Designing a minibinder for ethanolamine-phosphate cytidylyltransferase

The target is ethanolamine-phosphate cytidylyltransferase from the Burkholderia cepacia complex, and the sequence used here may be just one domain of it.

Target sequence: MRLVGYLSDTFDLFHVGHLNILRYAKEHCDYLVVGVATDELIHKTSGMHPVIPFNERLEIVRSVRSVDSAIADATGDWIDAWGVLQFDCLFDRAANVVSSAEKLGAGIAIPDVEVVHLKPLPTTSSASLRDTLESINRLARDVCFDVDPASLAIRRALQ

The site is a largely hydrophobic surface of helices and loops. It includes the target's Leu13 to Val16, Leu19, Glu56 to Arg65, and a helical stretch from Leu129 to Val143. The binder has 64 residues and meets this surface with two helices joined by a loop.

Starting binder: DEIEELKFFIKILKRNIKLLERMLKSEKMSKEQREIIRPMKRFLKRNLKEFKEEKKAEEKKEKQ

Backbone model:
């Protein structure tokens, strides 16, 4: 039986923590689908704008060898993604699953999905990094800066 | 190929570090905002070192 796994994140300013989580998730499923939060979703849920535009974040995630498919996450709700993808396991980044579990506590049955909790990694504090990224995202609205399209050129240069 | 993937992410990290450096030089950025970005830049530089070390380790495996 082929296990389909799902993981969703912003993947803004892609770094080794993102890569390690994706590699770990792929070790626990046969086919890994990754949701990448849209710019609109990030703004709606956090009041912030990402440093890296959605299209670049999506293409970077698609370039990771452990990622079998990368799609837009416009809702932030893994139940909506499950309705489309019918995945077998959900890789829990604590904030996402806790939020969904709180919604389901209102009497909605959880789909037949195994939740795989990601192990804490000893090398990098995820909480400290998340706080820093949230602060940078807030600054993107306050600082006029030109996001360099050269990130797409980096992908082409690797061909 | 794992080495080619590591090369790609090294390039991405260098690009992101450069972006944060440009933000730190912006006259529009307050002192408080700079204190938020500096830790992120330091973190990405540490990640860059880690990827370079991983690439060296993978290159050594190919020689064996």
């Amino acid at each position: 039986m082929r296990l389909v796994g799902y993981l969703s994140d912003t993947f803004d300013l892609f770094h080794v923590g993102h890569l390690n989580i994706l590699r770990y998730a792929k070790e626990h499923c046969d086919y890994l689908v990754v949701g990448v939060a849209t710019d609109e979703l990030i703004h709606k849920t956090s009041g912030m704008h990402p440093v890296i535009p959605f299209n670049e974040r999506l293409e970077i995630v698609r370039s990771v060898r452990s990622v079998d498919s990368a799609i837009a996450d416009a809702t932030g709700d893994w139940i909506d993604a499950w309705g489309v993808l019918q995945f077998d396991c959900l890789f829990d980044r604590a904030a996402n699953v806790v939020s969904s579990a709180e919604k389901l506590g209102a009497g909605i049955a959880i789909p037949d999905v195994e939740v795989v909790h990601l192990k804490p990694l000893p090398t990098t504090s995820s909480a400290s990094l998340r706080d820093t990224l949230e602060s940078i995202n807030r600054l993107a609205r306050d600082v006029c800066f030109d996001v360099d399209p050269a990130s797409l050129a980096i992908r082409r240069a690797l061909q | 190929d794992e080495i080619e993937e590591l090369k790609f992410f090294i390039k991405i990290l260098k690009r992101n570090i450069k972006l944060l450096e440009r933000m730190l030089k912006s006259e529009k950025m307050s002192k408080e905002q700079r204190e938020i970005i500096r830790p992120m830049k330091r973190f990405l530089k540490r990640n860059l070192k880690e990827f370079k070390e991983e690439k060296k380790a993978e290159e050594k495996k190919e020689k064996q």

All structures and binding effects here come from computation, not from laboratory measurement. Each design is made from, and compared with, the best one so far, which we call the template.

The first design changes the binder's Leu13 to Ile, Ile36 to Met and Met40 to Leu. Leu13 grazes target Phe14 and His15, while on the second helix Ile36 rests on target Ser135 and Met40 on Thr132 and Ile136. The variant probably binds about equally well, so the template stays. Ile13 settles against target His15, but Met36 and Leu40 make only light contact, so gains and losses may cancel.

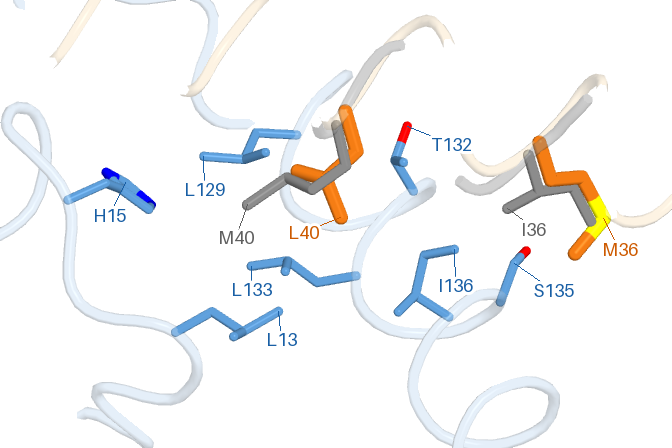
Met40 to Leu and Ile36 to Met near target Thr132, Ser135 and Ile136, with old side chains gray, new ones orange and target residues blue. The close-ups each come from a single predicted structure, whose polar contacts are dashed; the text follows the consensus of the predictions, so the two can differ.

Next come Ile12 to Val, on the first helix against target Ile60, and Met40 to Phe, beside target Thr132 and Ile136. Modeling suggests that the binder gains affinity, and this becomes the template. The pose shifts, Val12 keeps its contact, and Phe40 adds target Leu13, His15, Leu129 and Leu133. The ring plausibly fills a hydrophobic pocket better than Met or Leu, though Val12 may share the credit.

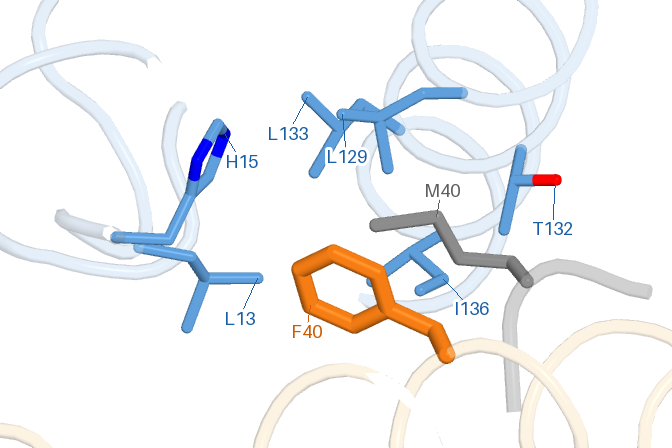
Met40 to Phe among target Leu13, His15, Leu129, Thr132, Leu133 and Ile136.

Binder Phe9, which lies against target Phe14, Leu19 and Val64, now changes to Leu. Predicted affinity goes up, and Leu9 is carried forward. It keeps target Phe14 and Leu19 but lets go of Val64, while binder Phe43 picks up target Val16. A smaller hydrophobic side chain may let the helices seat more comfortably.

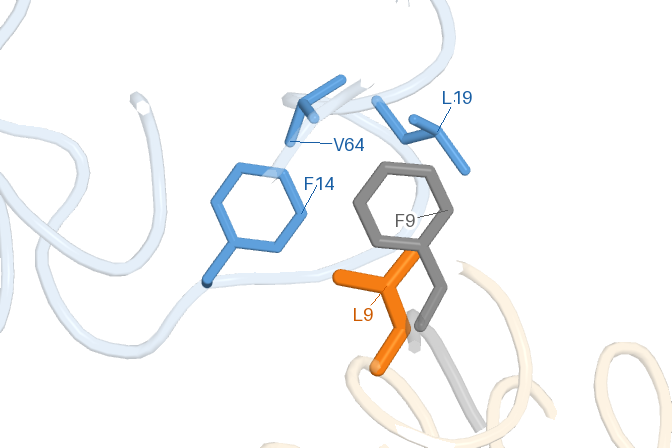
Phe9 to Leu beside target Phe14, Leu19 and Val64.

Another design combines Arg15 to Met, Phe43 to Thr and Glu50 to Tyr. Arg15 forms a salt bridge with target Glu56, Phe43 covers target His15, Val16, Thr124 and Leu129, and Glu50 has no lasting contact. This variant likely binds much worse. Met15 trades the salt bridge for contact with target Ala153, and neither Thr43 nor Tyr50 engages the target. The lost charge pair and the lost ring could both matter.

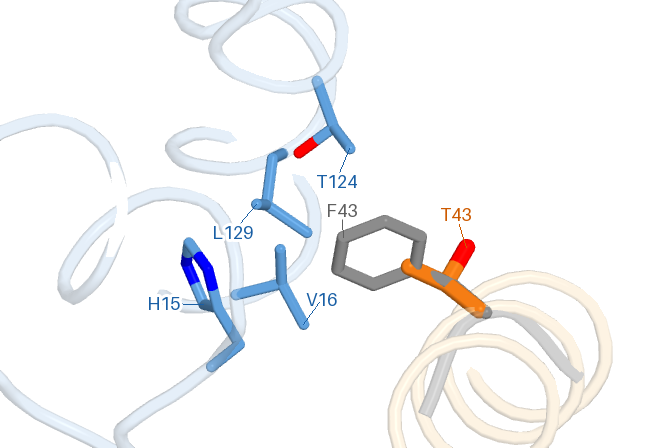
Phe43 to Thr near target His15, Val16, Thr124 and Leu129.

Then we have Asp1 to Tyr and Leu19 to Met. The binder's Asp1 brushes target Arg65, and its Leu19 brushes target Val51 and Ile52. In the model, the binder loses a great deal of affinity and cannot be placed reliably. Such light original contacts do not explain the drop.

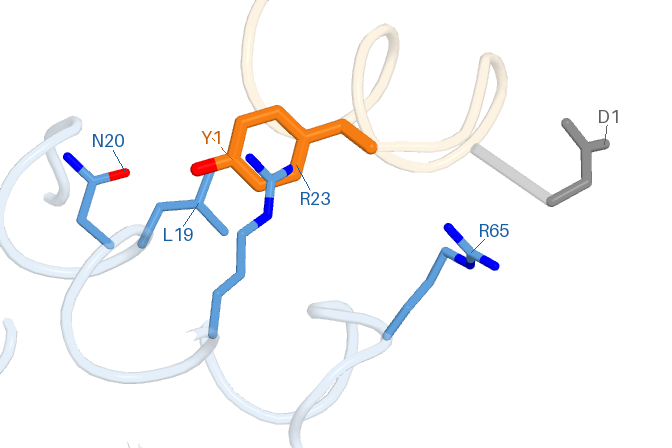
Asp1 to Tyr near target Asn20, Arg23 and Arg65, with the variant laid onto the template's pose.

Phe8 to Tyr and Phe43 to Tyr each add a hydroxyl to a ring. Phe8 sits on target Ile60 and Ser63, and Phe43 on the patch around target His15. Computed affinity stays about level, and the template is unchanged. Tyr8 holds the same partners. Tyr43 keeps target His15 and hydrogen bonds to the backbone of Gly17, perhaps making up for the contacts it gives up.

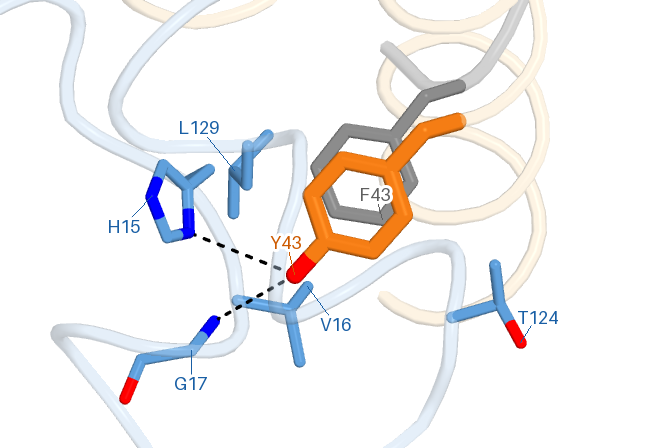
Phe43 to Tyr with target His15, Val16, Gly17, Thr124 and Leu129.

In the binder's loop, Met29 changes to Tyr. The methionine only skims target Leu139. The variant probably binds about as well as the template and is not kept. Tyr29 finds no stable partner, which suggests that this position contributes little in this pose.

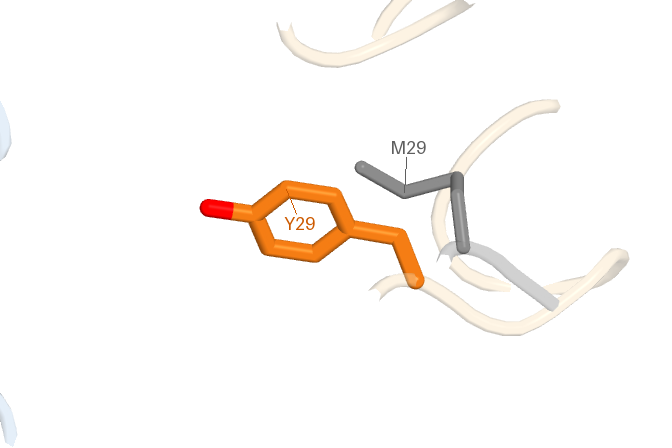
Met29 to Tyr, with the template laid onto the new pose and no target residue close enough to draw.

Back on the first helix, Leu9 changes to Met and Val12 to Ala. Leu9 touches target Phe14 and Leu19, and Val12 touches target Ile60. Modeling points to a large loss of affinity, with no dependable pose. Alanine may leave a gap and flexible methionine may fit less snugly, but their effects cannot be separated.

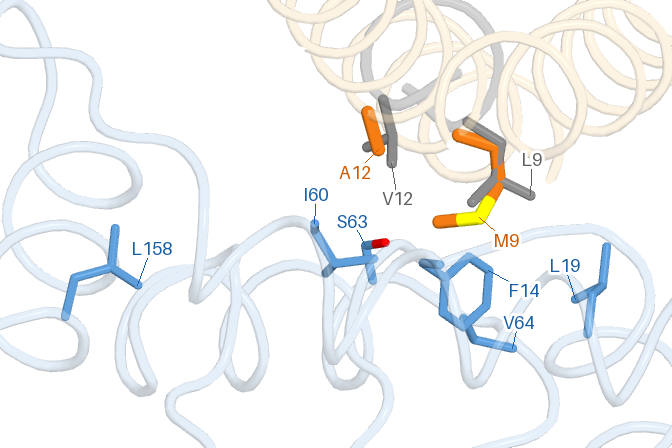
Leu9 to Met and Val12 to Ala near target Phe14, Leu19, Ile60 and Val64.

The next pair is Glu5 to Met and Ile36 to Gln. Glu5 forms a salt bridge with target Arg23, lies along Arg65 and hydrogen bonds to its backbone, while Ile36 rests on target Ser135. Predicted affinity goes down. The pose shifts, and Met5 lies against target Val64 and Arg65 without either polar bond, although binder Glu2 takes over the bridge to Arg23. Gln36 only grazes target Ser128 and Thr132. Either substitution could be responsible.

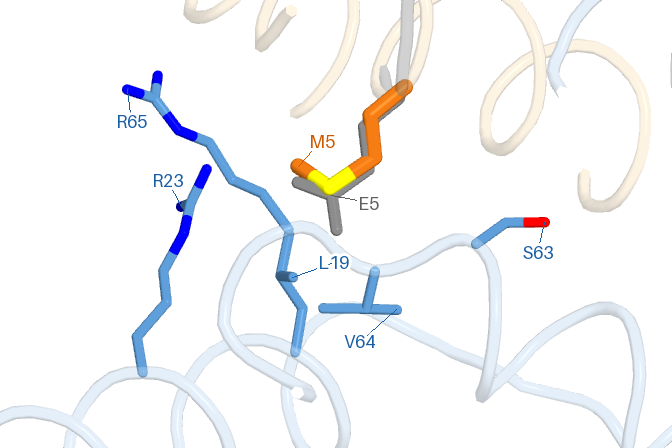
Glu5 to Met near target Arg23, Val64 and Arg65, with the template laid onto the new pose.

Phe8 to His comes together with Asn47 to Ile. Phe8 covers target Ile60 and Ser63, and Asn47 touches target Val16 and hydrogen bonds to its backbone. The variant is expected to bind far worse, and its placement is uncertain. Isoleucine's side chain cannot make that hydrogen bond, and histidine is a more polar partner for Ile60, so both are plausible causes.

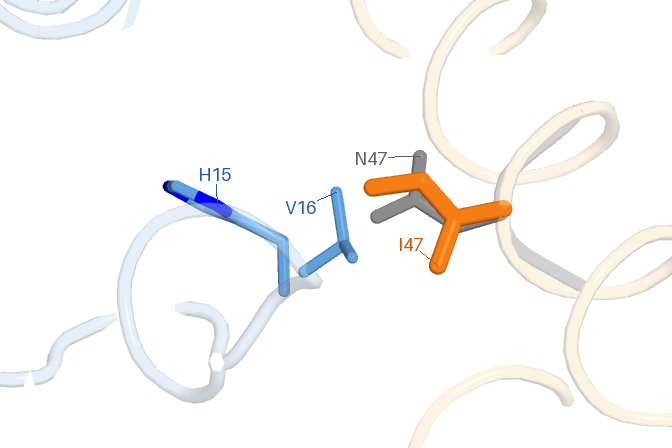
Asn47 to Ile beside target His15 and Val16, with the variant laid onto the template's pose.

Leu9 to Val is tested alone, at the position facing target Phe14 and Leu19. Modeling suggests that the binder loses much of its affinity. Val9 has no persistent contact with the target. Valine is probably too short to reach, and it also favors helices less than leucine does.

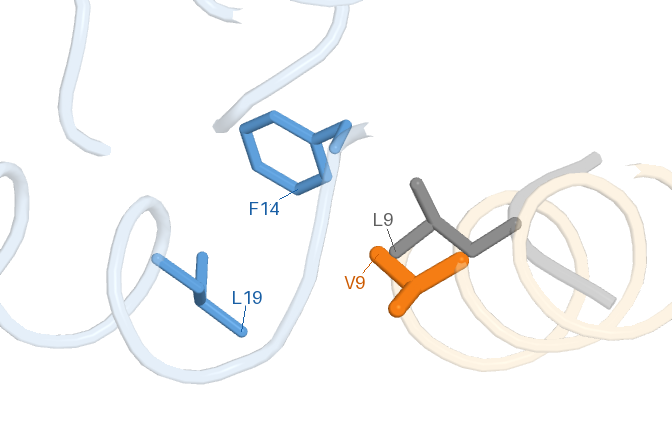
Leu9 to Val near target Phe14 and Leu19.

Another design makes Glu5 to Gln, Lys18 to Ile and Arg22 to His, all on the first helix. Of these, only Glu5 holds the target, through its Arg23 and Arg65. Computed affinity falls steeply. Gln5 keeps the backbone hydrogen bond and adds target Val64 but loses the salt bridge, Ile18 stays clear, and His22 brushes target Ile154. The lost bridge may contribute, as may the removal of two positive surface charges, but the contacts do not settle it.

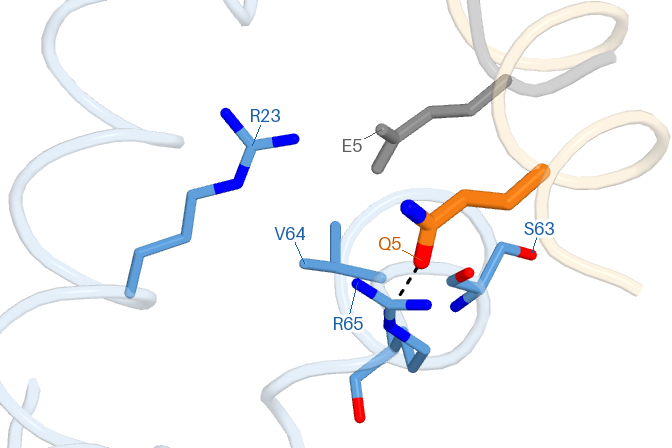
Glu5 to Gln near target Arg23, Ser63, Val64 and Arg65.

Next are Glu2 to Trp, Glu5 to Asp and Ile36 to His. Glu2 makes a salt bridge with target Arg65, Glu5 makes one with target Arg23, and Ile36 meets target Ser135. This variant probably binds much worse, and no reliable pose emerges. Trp removes a charge and Asp shortens the reach of another, which may loosen the hold on both arginines, though His36 could also be involved.

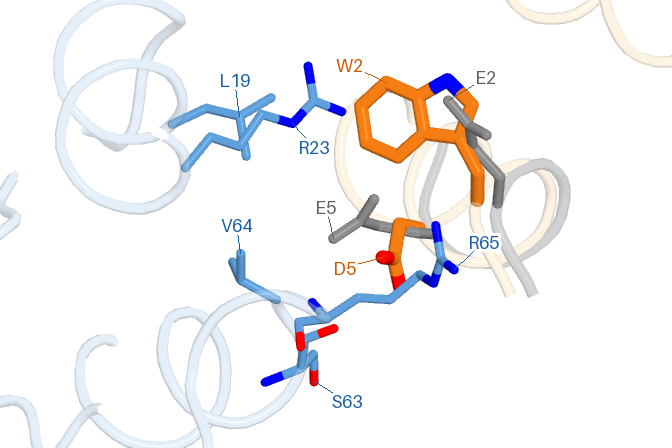
Glu2 to Trp and Glu5 to Asp near target Arg23 and Arg65, with the variant laid onto the template's pose.

Leu9 to Phe restores the starting residue beside target Phe14 and Leu19, and is paired with Phe40 to Tyr in the pocket around target Leu13 and Leu129. The model has the binder losing affinity by a wide margin. Phe9 regains target Val64. Tyr40 hydrogen bonds to the backbone of target Leu13 but drops His15 and Ile136, and the pose shifts, costing contacts at binder Ile37 and Phe43. Phe9 has already fared worse than Leu, and a hydroxyl in this greasy pocket may add to the penalty.

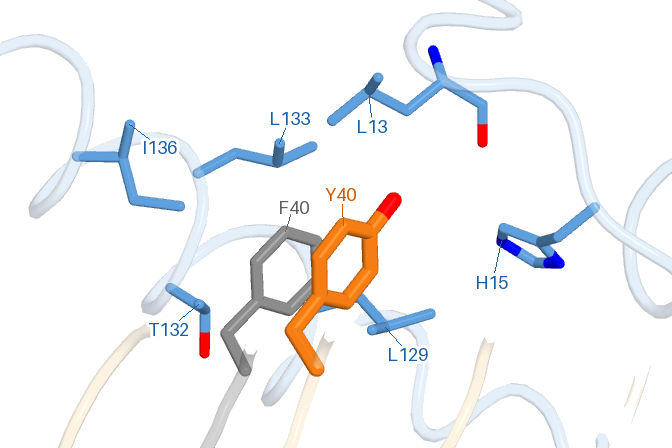
Phe40 to Tyr among target Leu13, His15, Leu129, Thr132, Leu133 and Ile136.

Phe43 to Gln, on its own, replaces the ring lying over target His15, Val16, Thr124 and Leu129. Predicted affinity drops. Gln43 only skims target Thr124, and binder Asn47 loses its hydrogen bond to target Val16. Taken with the Thr and Tyr designs, this suggests that an aromatic ring both covers the patch and steadies its neighbor.

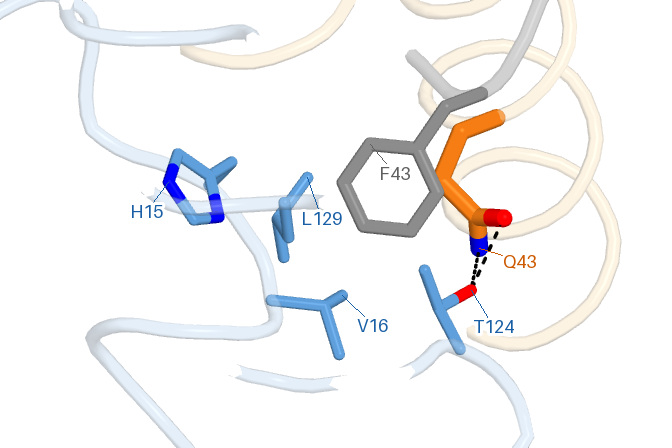
Phe43 to Gln near target His15, Val16, Thr124 and Leu129.

Glu5 to Asp now appears with Phe40 to Trp. Glu5 engages target Arg23 and Arg65, and Phe40 occupies the pocket by target Leu129 and Ile136. The variant likely binds far worse, with no trustworthy pose. Tryptophan may be too large for the pocket, but Asp5 has been part of a large predicted loss before, so the cause stays open.

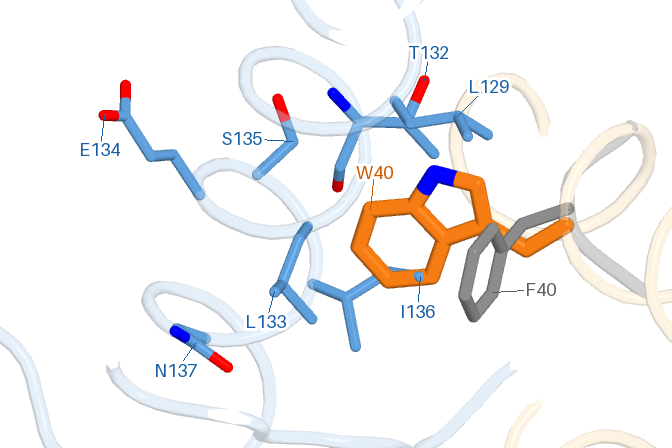
Phe40 to Trp near target Leu129, Thr132, Leu133 and Ile136, with the variant laid onto the template's pose.

Another combination is Glu5 to Tyr, Leu19 to Gln and Met29 to Tyr. Glu5 holds the two target arginines, binder Leu19 grazes target Val51 and Ile52, and Met29 skims target Leu139. Modeling suggests a gain in affinity, making this the new template. Tyr5 gives up the salt bridge but keeps the backbone hydrogen bond and lies against target Val64 and Arg65. Gln19 meets target Val51, and Tyr29 reaches target Val143. Target Phe14 passes from binder Leu9 to Val12, and binder Leu20 gains target Leu13.

The bridge at position 5 therefore looks dispensable, perhaps because a ring offers a broader surface than Met or Gln. Tyr29 made little difference alone, and no single substitution can claim the gain.

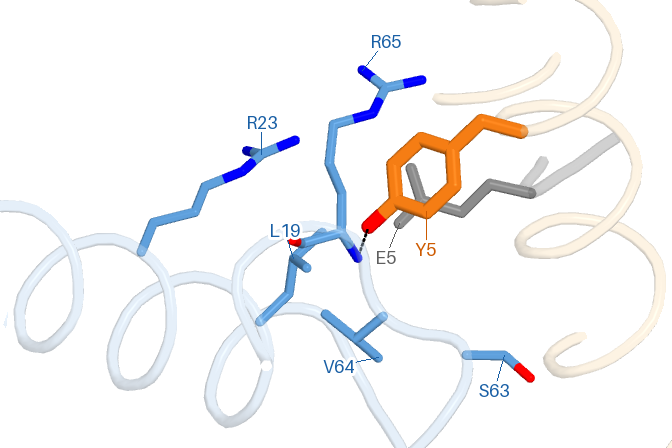
Glu5 to Tyr near target Arg23, Ser63, Val64 and Arg65.

Glu2 to Trp is then tested by itself, at the residue that forms a salt bridge with target Arg65. Computed affinity plunges, and the binder has no well-defined pose. The charge pair probably anchors this end of the helix, although tryptophan's bulk could also interfere.

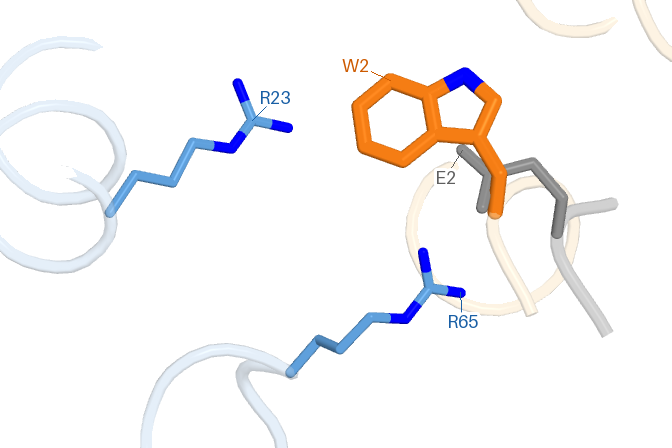
Glu2 to Trp near target Arg23 and Arg65, with the variant laid onto the template's pose.

The best design overall carries Glu5 to Tyr, Phe9 to Leu, Ile12 to Val, Leu19 to Gln, Met29 to Tyr and Met40 to Phe. It is predicted to bind far better than the starting design, with a confidently modeled interface.

Final binder: DEIEYLKFLIKVLKRNIKQLERMLKSEKYSKEQREIIRPFKRFLKRNLKEFKEEKKAEEKKEKQ

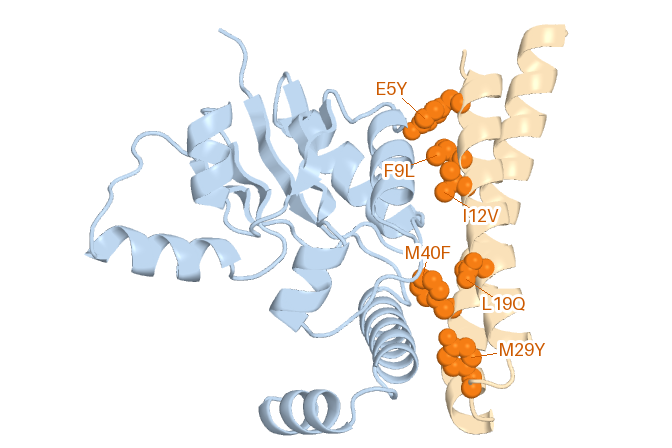
The final complex, with the target pale blue, the binder pale orange and side chains that differ from the start as orange spheres.

For this target, the predictions favor a hydrophobic center with polar anchors around it. On the binder's second helix, they favor Phe40 in the pocket of target Leu13, His15, Leu129, Thr132 and Ile136, and an aromatic ring at 43 over target His15. The best design also keeps Ile36 against target Ser135 and Asn47 bonded to the backbone of target Val16.

On the first helix, they favor Glu2 paired with target Arg65, Phe or Tyr at 8 and Val at 12 over target Ile60, and Leu at 9, even though its direct contacts fade in the final model. Arg15 keeps its bridge to target Glu56, while Tyr5, Gln19 and the loop's Tyr29 are supported as a group.

The clearest things to avoid are Trp at 2, Val at 9 and Gln at 43, with Phe at 9 also trailing Leu. Asp at 5, Ala at 12, Tyr or Trp at 40, Thr at 43 and Ile at 47 also look unfavorable, but each was modeled only alongside other substitutions.